The starting design was a 63-residue minibinder, three helices and a short tail, set against an ASCH domain-containing protein from Desulfovibrio.

The target sequence: MHEKPLFIPLRTRHFADFEAGTKTVEYRQHKRQWNLRNVRVGRRATLSLGYNGGKRLYGVVTSADVRHSSTLPEYDRAAVLECYGGDVELICIGIRLEGNGNGR

The starting binder: MSLNEIVEEIAKLKRKYDGEYTEEAAKIVVDRLKELLKENGYSLSLFDKAMERVNKISGDLSV

The binder's first loop and second helix lay by the target strand bearing Phe7, its second and third helices met the target's Tyr51, and its tail, Gly59 to Val63, reached between the target's Glu26 to Gln29 strand and the helix bearing Cys83 and Tyr84. Every structure and binding outcome here came from computation, with nothing measured at the bench. Each mutant was built on the best design so far, the reference, and compared with it.

The model said that V63I left the interface with the target intact. At the tip of the tail, isoleucine kept valine's backbone hydrogen bonds to the target's Lys23, Glu26 and Tyr27. Its larger side chain still met Tyr27 and Cys83, while exchanging Ala79 for Val80 and Tyr84. Either branched hydrophobe seemed to fit, and valine stayed.

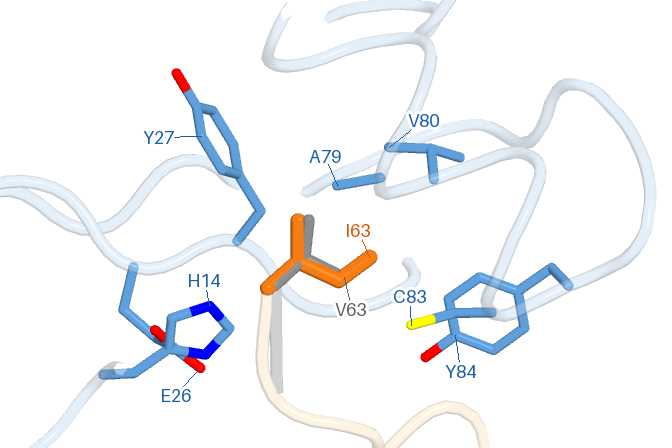
V63I near the target's Tyr27, Val80, Cys83 and Tyr84, with the old side chain gray, the new one orange and target residues blue. Only one of the repeated predictions is pictured each time, with dashes for its possible hydrogen bonds; the text follows the consensus of the predictions, so the two can differ.

The S58L substitution enhanced predicted affinity. Serine, at the end of the third helix, had only grazed the target's Lys31 and Gln33. Leucine rested against the target's Arg32, plausibly using the hydrocarbon stretch of that long side chain. Elsewhere, the binder's Phe47 came against the target's Tyr51 and the first loop exchanged some hydrogen bonds. This mutant became the reference.

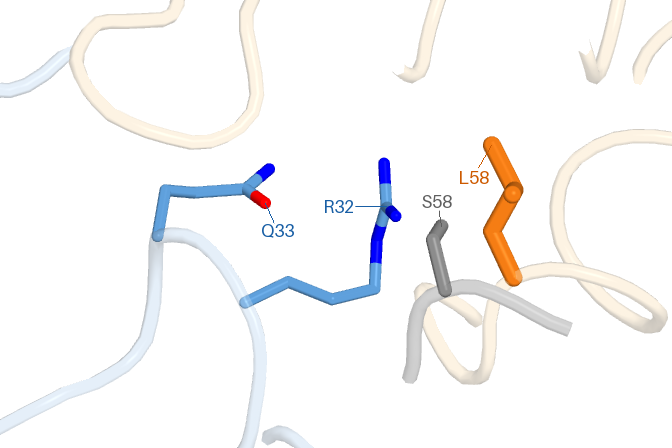
S58L with the target's Arg32 and Gln33.

Variant N55D, modelled against the target, showed a loss in affinity. Asparagine in the third helix had made only glancing contact with the target's Tyr51, whereas aspartate lay against it and formed a hydrogen bond. However, the binder's Asp60 lost its salt bridge to the target's Arg28, and the first loop lost backbone bonds to Gln33 and Asn38. In this background, those losses may have outweighed the local gain.

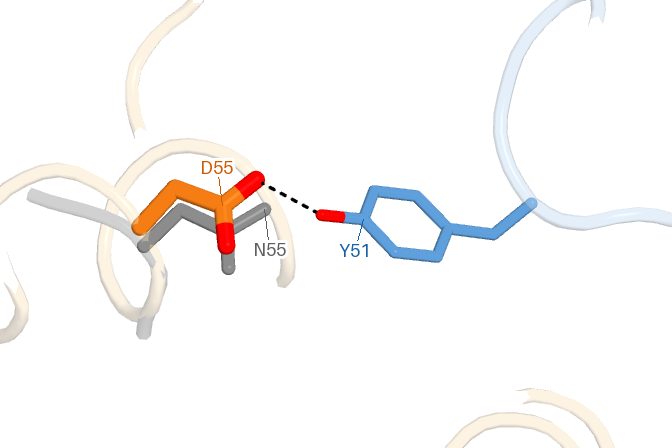
N55D beside the target's Tyr51.

According to the model, N55P/L61P weakened the interface. Asn55 had been marginal, but Leu61 in the tail had leaned on the target's Cys83 and Tyr84, with a backbone hydrogen bond to the latter. The mutant could not be placed reliably. Proline has no amide hydrogen and restricts the backbone, so it could have disturbed the helix, the tail or both.

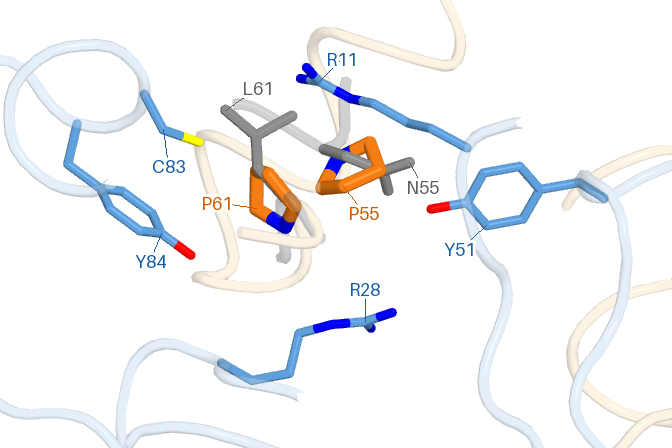
N55P/L61P with the target's Arg28, Tyr51, Cys83 and Tyr84.

The K34S/S62I pair reduced computed affinity. Lys34 in the second helix had hydrogen-bonded to the target's Asn52, and Ser62 in the tail to the target's His14 and Glu26. With no trustworthy structure, I could only infer that serine was too short at the first position, or that isoleucine was a poor partner for the polar groups at the second.

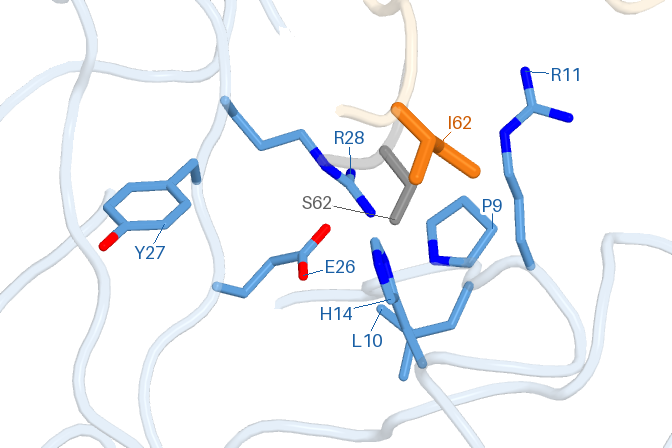
S62I among the target's Leu10, His14 and Glu26.

For F47Y/D60E, the prediction was a loss in affinity. Phe47 in the third helix had lain against the target's Tyr51 and Asn52, while Asp60 paired with the target's Arg28 and hydrogen-bonded to Trp34. Both mutations were conservative, adding a hydroxyl and a methylene respectively, yet the binding mode became uncertain. A close fit at either site might have left little room for extra atoms.

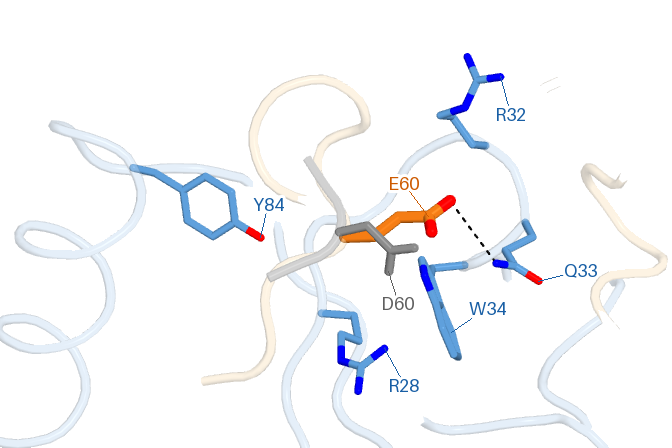
D60E near the target's Arg28, Gln33 and Trp34.

The model indicated that K34R weakened the interface. Arginine retained the positive charge but only brushed the target's Asn52, where lysine had made a hydrogen bond. Despite some new contacts elsewhere, the salt bridge from the binder's Asp60 to the target's Arg28 also went. As with the earlier serine, replacing lysine may have cost a well-placed donor.

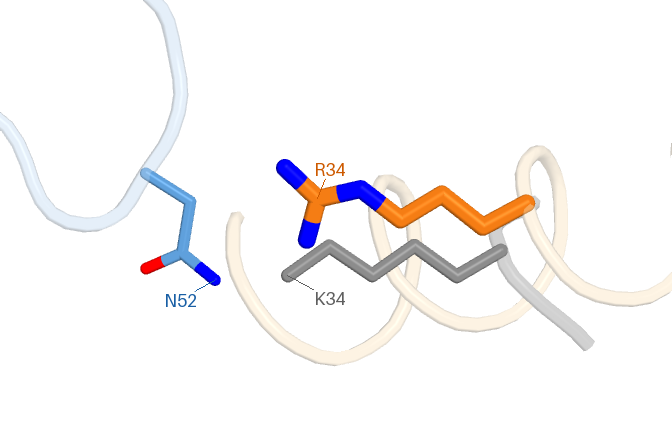
K34R beside the target's Asn52.

The E23T/L61N combination sharply reduced predicted affinity. Glu23 in the second helix had rested on the target's Phe7 and formed a salt bridge with Arg56, and Leu61 had covered the target's Cys83 and Tyr84. No dependable complex emerged. Threonine lacked glutamate's charge and reach, and asparagine offered less hydrocarbon surface than leucine, but their effects could not be separated.

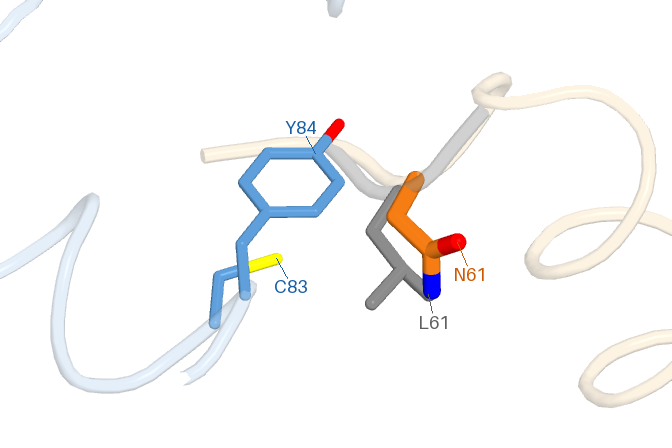
L61N with the target's Cys83 and Tyr84.

Variant E23R showed a computed loss in affinity. This time Glu23 changed alone, and again the binder's position was left in doubt. Reversing the charge presumably turned attraction to the target's Arg56 into repulsion. Both threonine and arginine had removed the carboxylate, which suggested that an acid suited this spot.

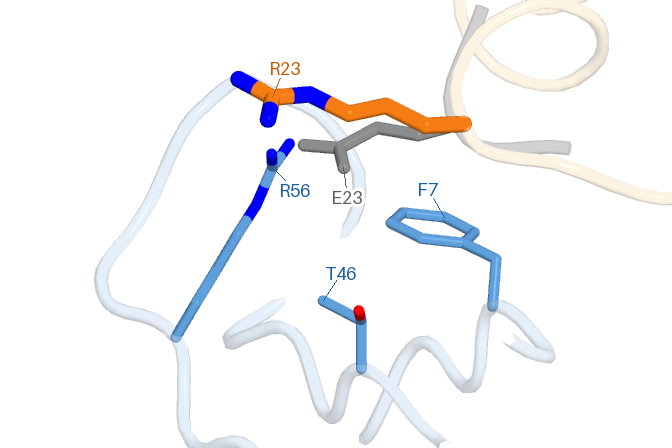
E23R near the target's Phe7, Thr46 and Arg56.

In the model, G59Y/D60S greatly weakened the interface. Gly59 had made a backbone hydrogen bond to the target's Tyr84, and Asp60 had engaged Arg28 and Trp34. The mutant had no convincing placement. Tyrosine may have crowded the start of the tail, where glycine allowed unusual backbone angles, and serine could not supply a salt bridge.

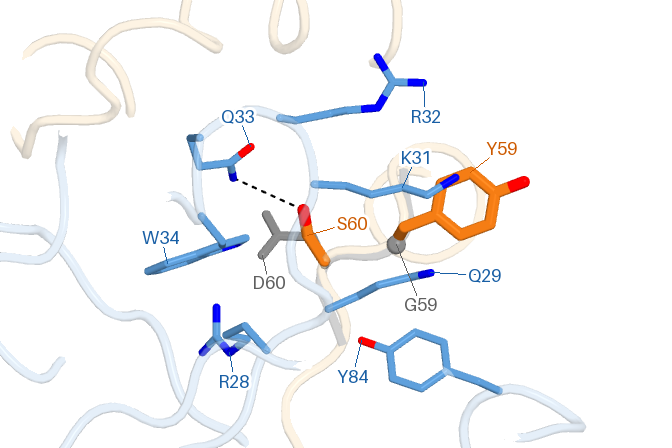
G59Y/D60S among the target's Arg28, Gln29, Trp34 and Tyr84.

The R15H substitution lowered predicted affinity. Arg15 in the first helix had sat near the like charge of the target's Arg32, and histidine instead nestled against that residue and hydrogen-bonded to it. The binder's Asp18 did lose a backbone bond to the target's Gln33, but with the local chemistry looking friendlier, the contacts did not really explain the result.

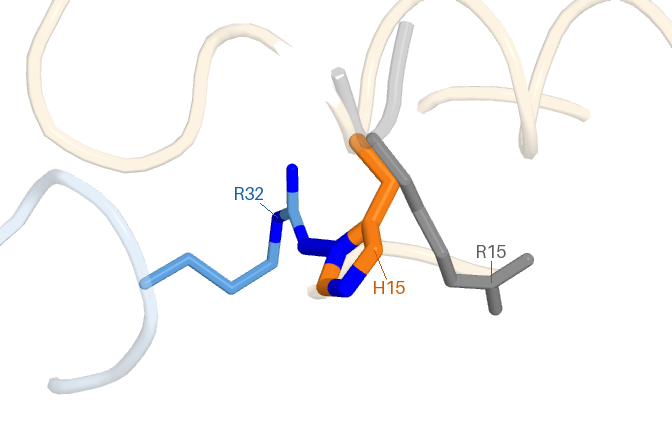
R15H beside the target's Arg32.

Variant L61Q brought a predicted gain in affinity. Like leucine, glutamine lay against the target's Cys83 and Tyr84 and kept the backbone bond to Tyr84, while the binder's Glu52 lost a salt bridge to the target's Arg11. The contacts gave no clear reason for the gain. Perhaps glutamine's methylenes preserved the packing, as the shorter asparagine might not have, while its amide tolerated water. It joined S58L in the reference.

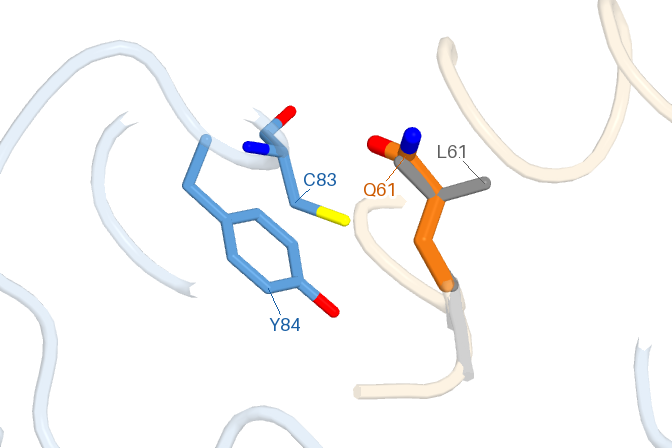
L61Q with the target's Cys83 and Tyr84.

The model said that D18E/E20G severely weakened the interface. In the first loop, glutamate at 18 kept aspartate's salt bridge to the target's Arg32, but its backbone bond moved from Gln33 to Asn35. Glycine at 20 gave up a salt bridge to the target's Arg43 and made a backbone bond to Asn38. The loop seemed to have shifted, though the contacts hardly accounted for so large a drop.

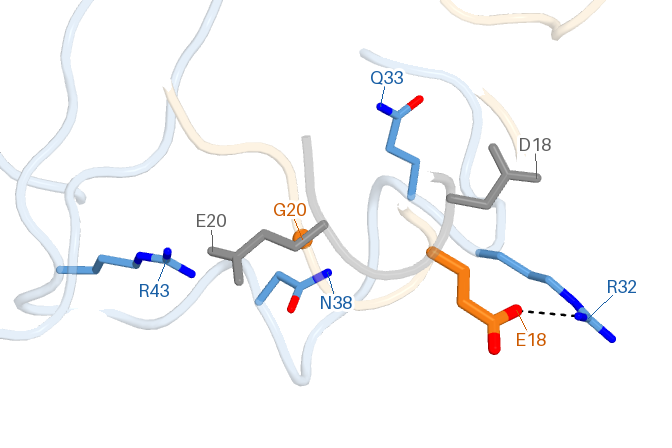
D18E/E20G with the target's Arg32, Gln33, Asn38 and Arg43.

The E20G/Y21Q pair enhanced computed affinity. Glycine again surrendered the salt bridge, but now its backbone bonded to the target's Arg43. Tyr21 had rested against the target's Phe7 and Gln33. Glutamine tucked among Leu6, Gln33 and Trp34, hydrogen-bonding to Gln33 and, through both main chain and side chain, to the backbone of Phe7. These bonds may have compensated for the binder's Asp18 losing its hold on the target's Arg32. Neither mutation was tested alone, and both entered the reference.

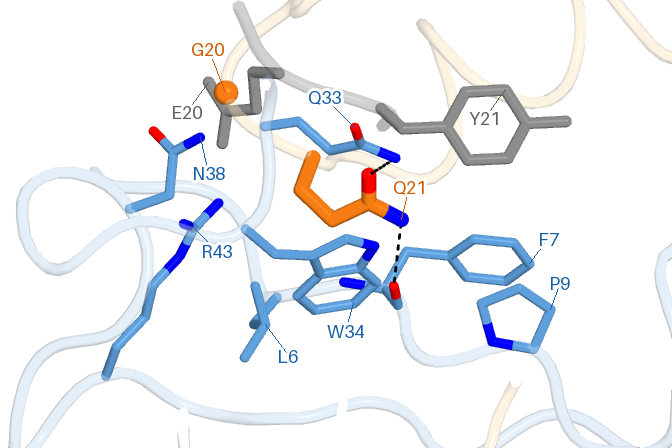
E20G/Y21Q among the target's Leu6, Phe7, Gln33, Trp34 and Arg43.

With F47A/L58R, the model predicted a loss in affinity. Alanine no longer reached the target's Tyr51 and Asn52, which phenylalanine had covered. Arginine kept the backbone bond to the target's Lys31 and added another to Gln33, but gave up leucine's contact with Arg32 and brought positive charge to a basic loop. The binder's Gln21 also rearranged its hydrogen bonds. Either mutation could have been responsible.

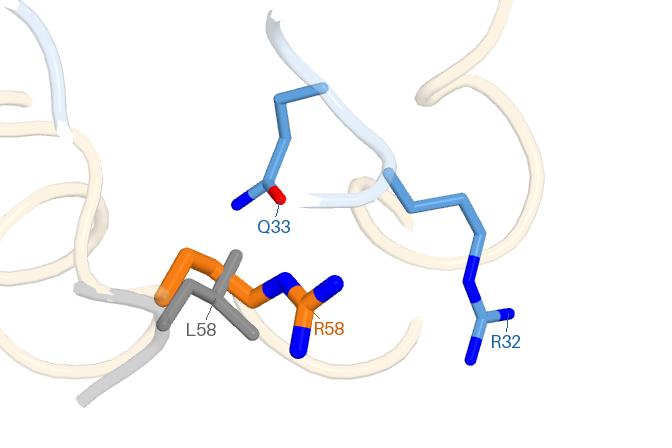
L58R beside the target's Arg32 and Gln33.

The model found that Q21N/D48Y substantially weakened the interface. Asparagine retained the main-chain pairing with the target's Phe7, but lost glutamine's side-chain bond there and its packing with Gln33 and Trp34, bonding instead to Asn38 and the Gln33 backbone. In the third helix, Asp48 had scarcely met the target's Asn52, whereas tyrosine bonded to it and leaned on Tyr51. The binder's Phe47 and Leu58 both lost contacts. The shorter amide may have lacked reach, or the new ring may have displaced the helix.

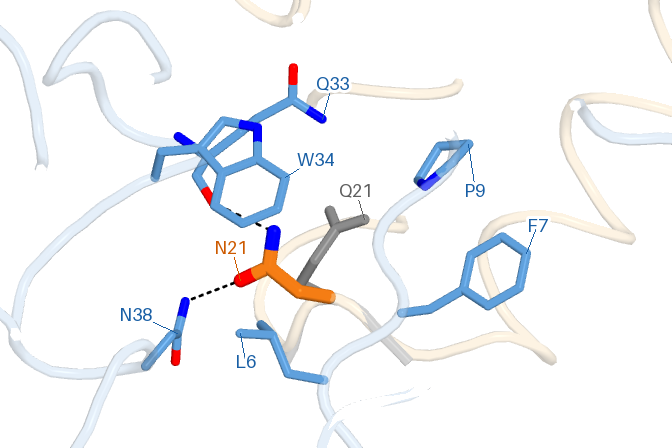
Q21N among the target's Leu6, Phe7, Gln33, Trp34 and Asn38.

The A50Q/N55D combination raised predicted affinity. Position 50 in the third helix made no lasting target contact as either residue. Asn55 by now hydrogen-bonded to the target's Tyr51, and aspartate kept that bond while packing closer. N55D had fared worse earlier, but this time the salt bridge between the binder's Asp60 and the target's Arg28 survived. The difference could have come from Gln50 or from the intervening mutations, and both changes were carried into the reference.

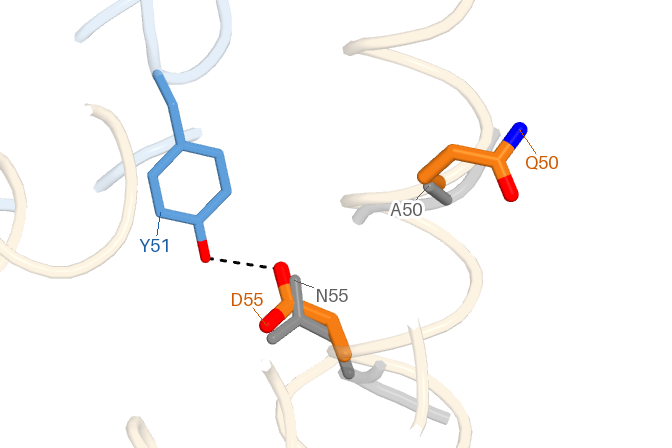
A50Q/N55D with the target's Tyr51.

Variant E35K showed essentially no change in computed affinity. Neither glutamate nor lysine at this second-helix position held any steady contact with the target, which probably explained why a charge reversal mattered so little. The binder's Asp60 lost a hydrogen bond to the target's Gln33 without evident cost, and the reference stood.

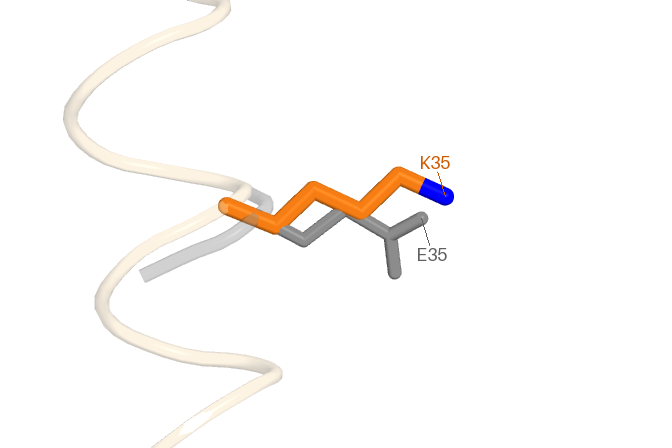
E35K, with no target residue close enough to be drawn.

The best design overall therefore carried E20G/Y21Q/A50Q/N55D/S58L/L61Q. It was predicted to bind far better than the starting design, with a confidently modelled interface.

Its sequence: MSLNEIVEEIAKLKRKYDGGQTEEAAKIVVDRLKELLKENGYSLSLFDKQMERVDKILGDQSV

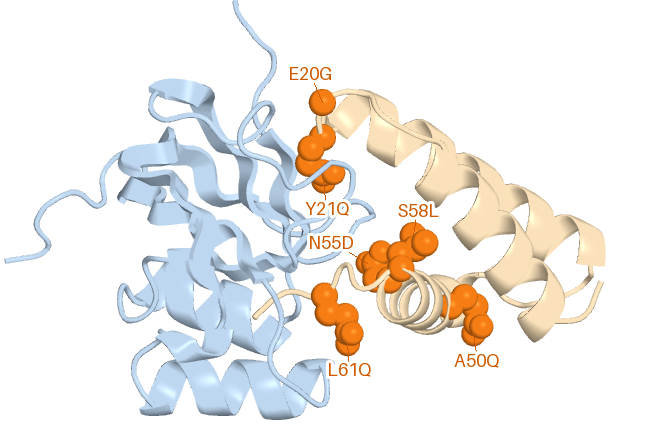
The final complex, with the target pale blue, the binder pale orange and side chains that differ from the start as orange spheres.

So what did this target want? In the binder's tail, the predictions favored glycine at 59, aspartate at 60 for the target's Arg28 and Trp34, glutamine at 61 against Cys83 and Tyr84, serine at 62 for His14 and Glu26, and valine or isoleucine at 63 beside Tyr27. Just ahead of the tail, they preferred leucine to serine at 58.

Around the target's Phe7, they favored glutamine at binder position 21, accompanied by glycine at 20, and an acid at 23 to meet Arg56. Around the target's Tyr51 and Asn52, they favored the binder's Lys34 and Phe47, with Asp55 appearing in a better design only alongside Gln50 in the later background.

The predictions argued against reversing the charge at 23, and against arginine at 34 or histidine at 15. With less certainty, since these mutations came in pairs, they discouraged proline in the third helix or tail, bulky residues at 59 or 62, replacing Asp60 and shortening Gln21. Above all, they favored keeping the existing polar contacts aligned, since a new local hydrogen bond often came with losses elsewhere on the interface.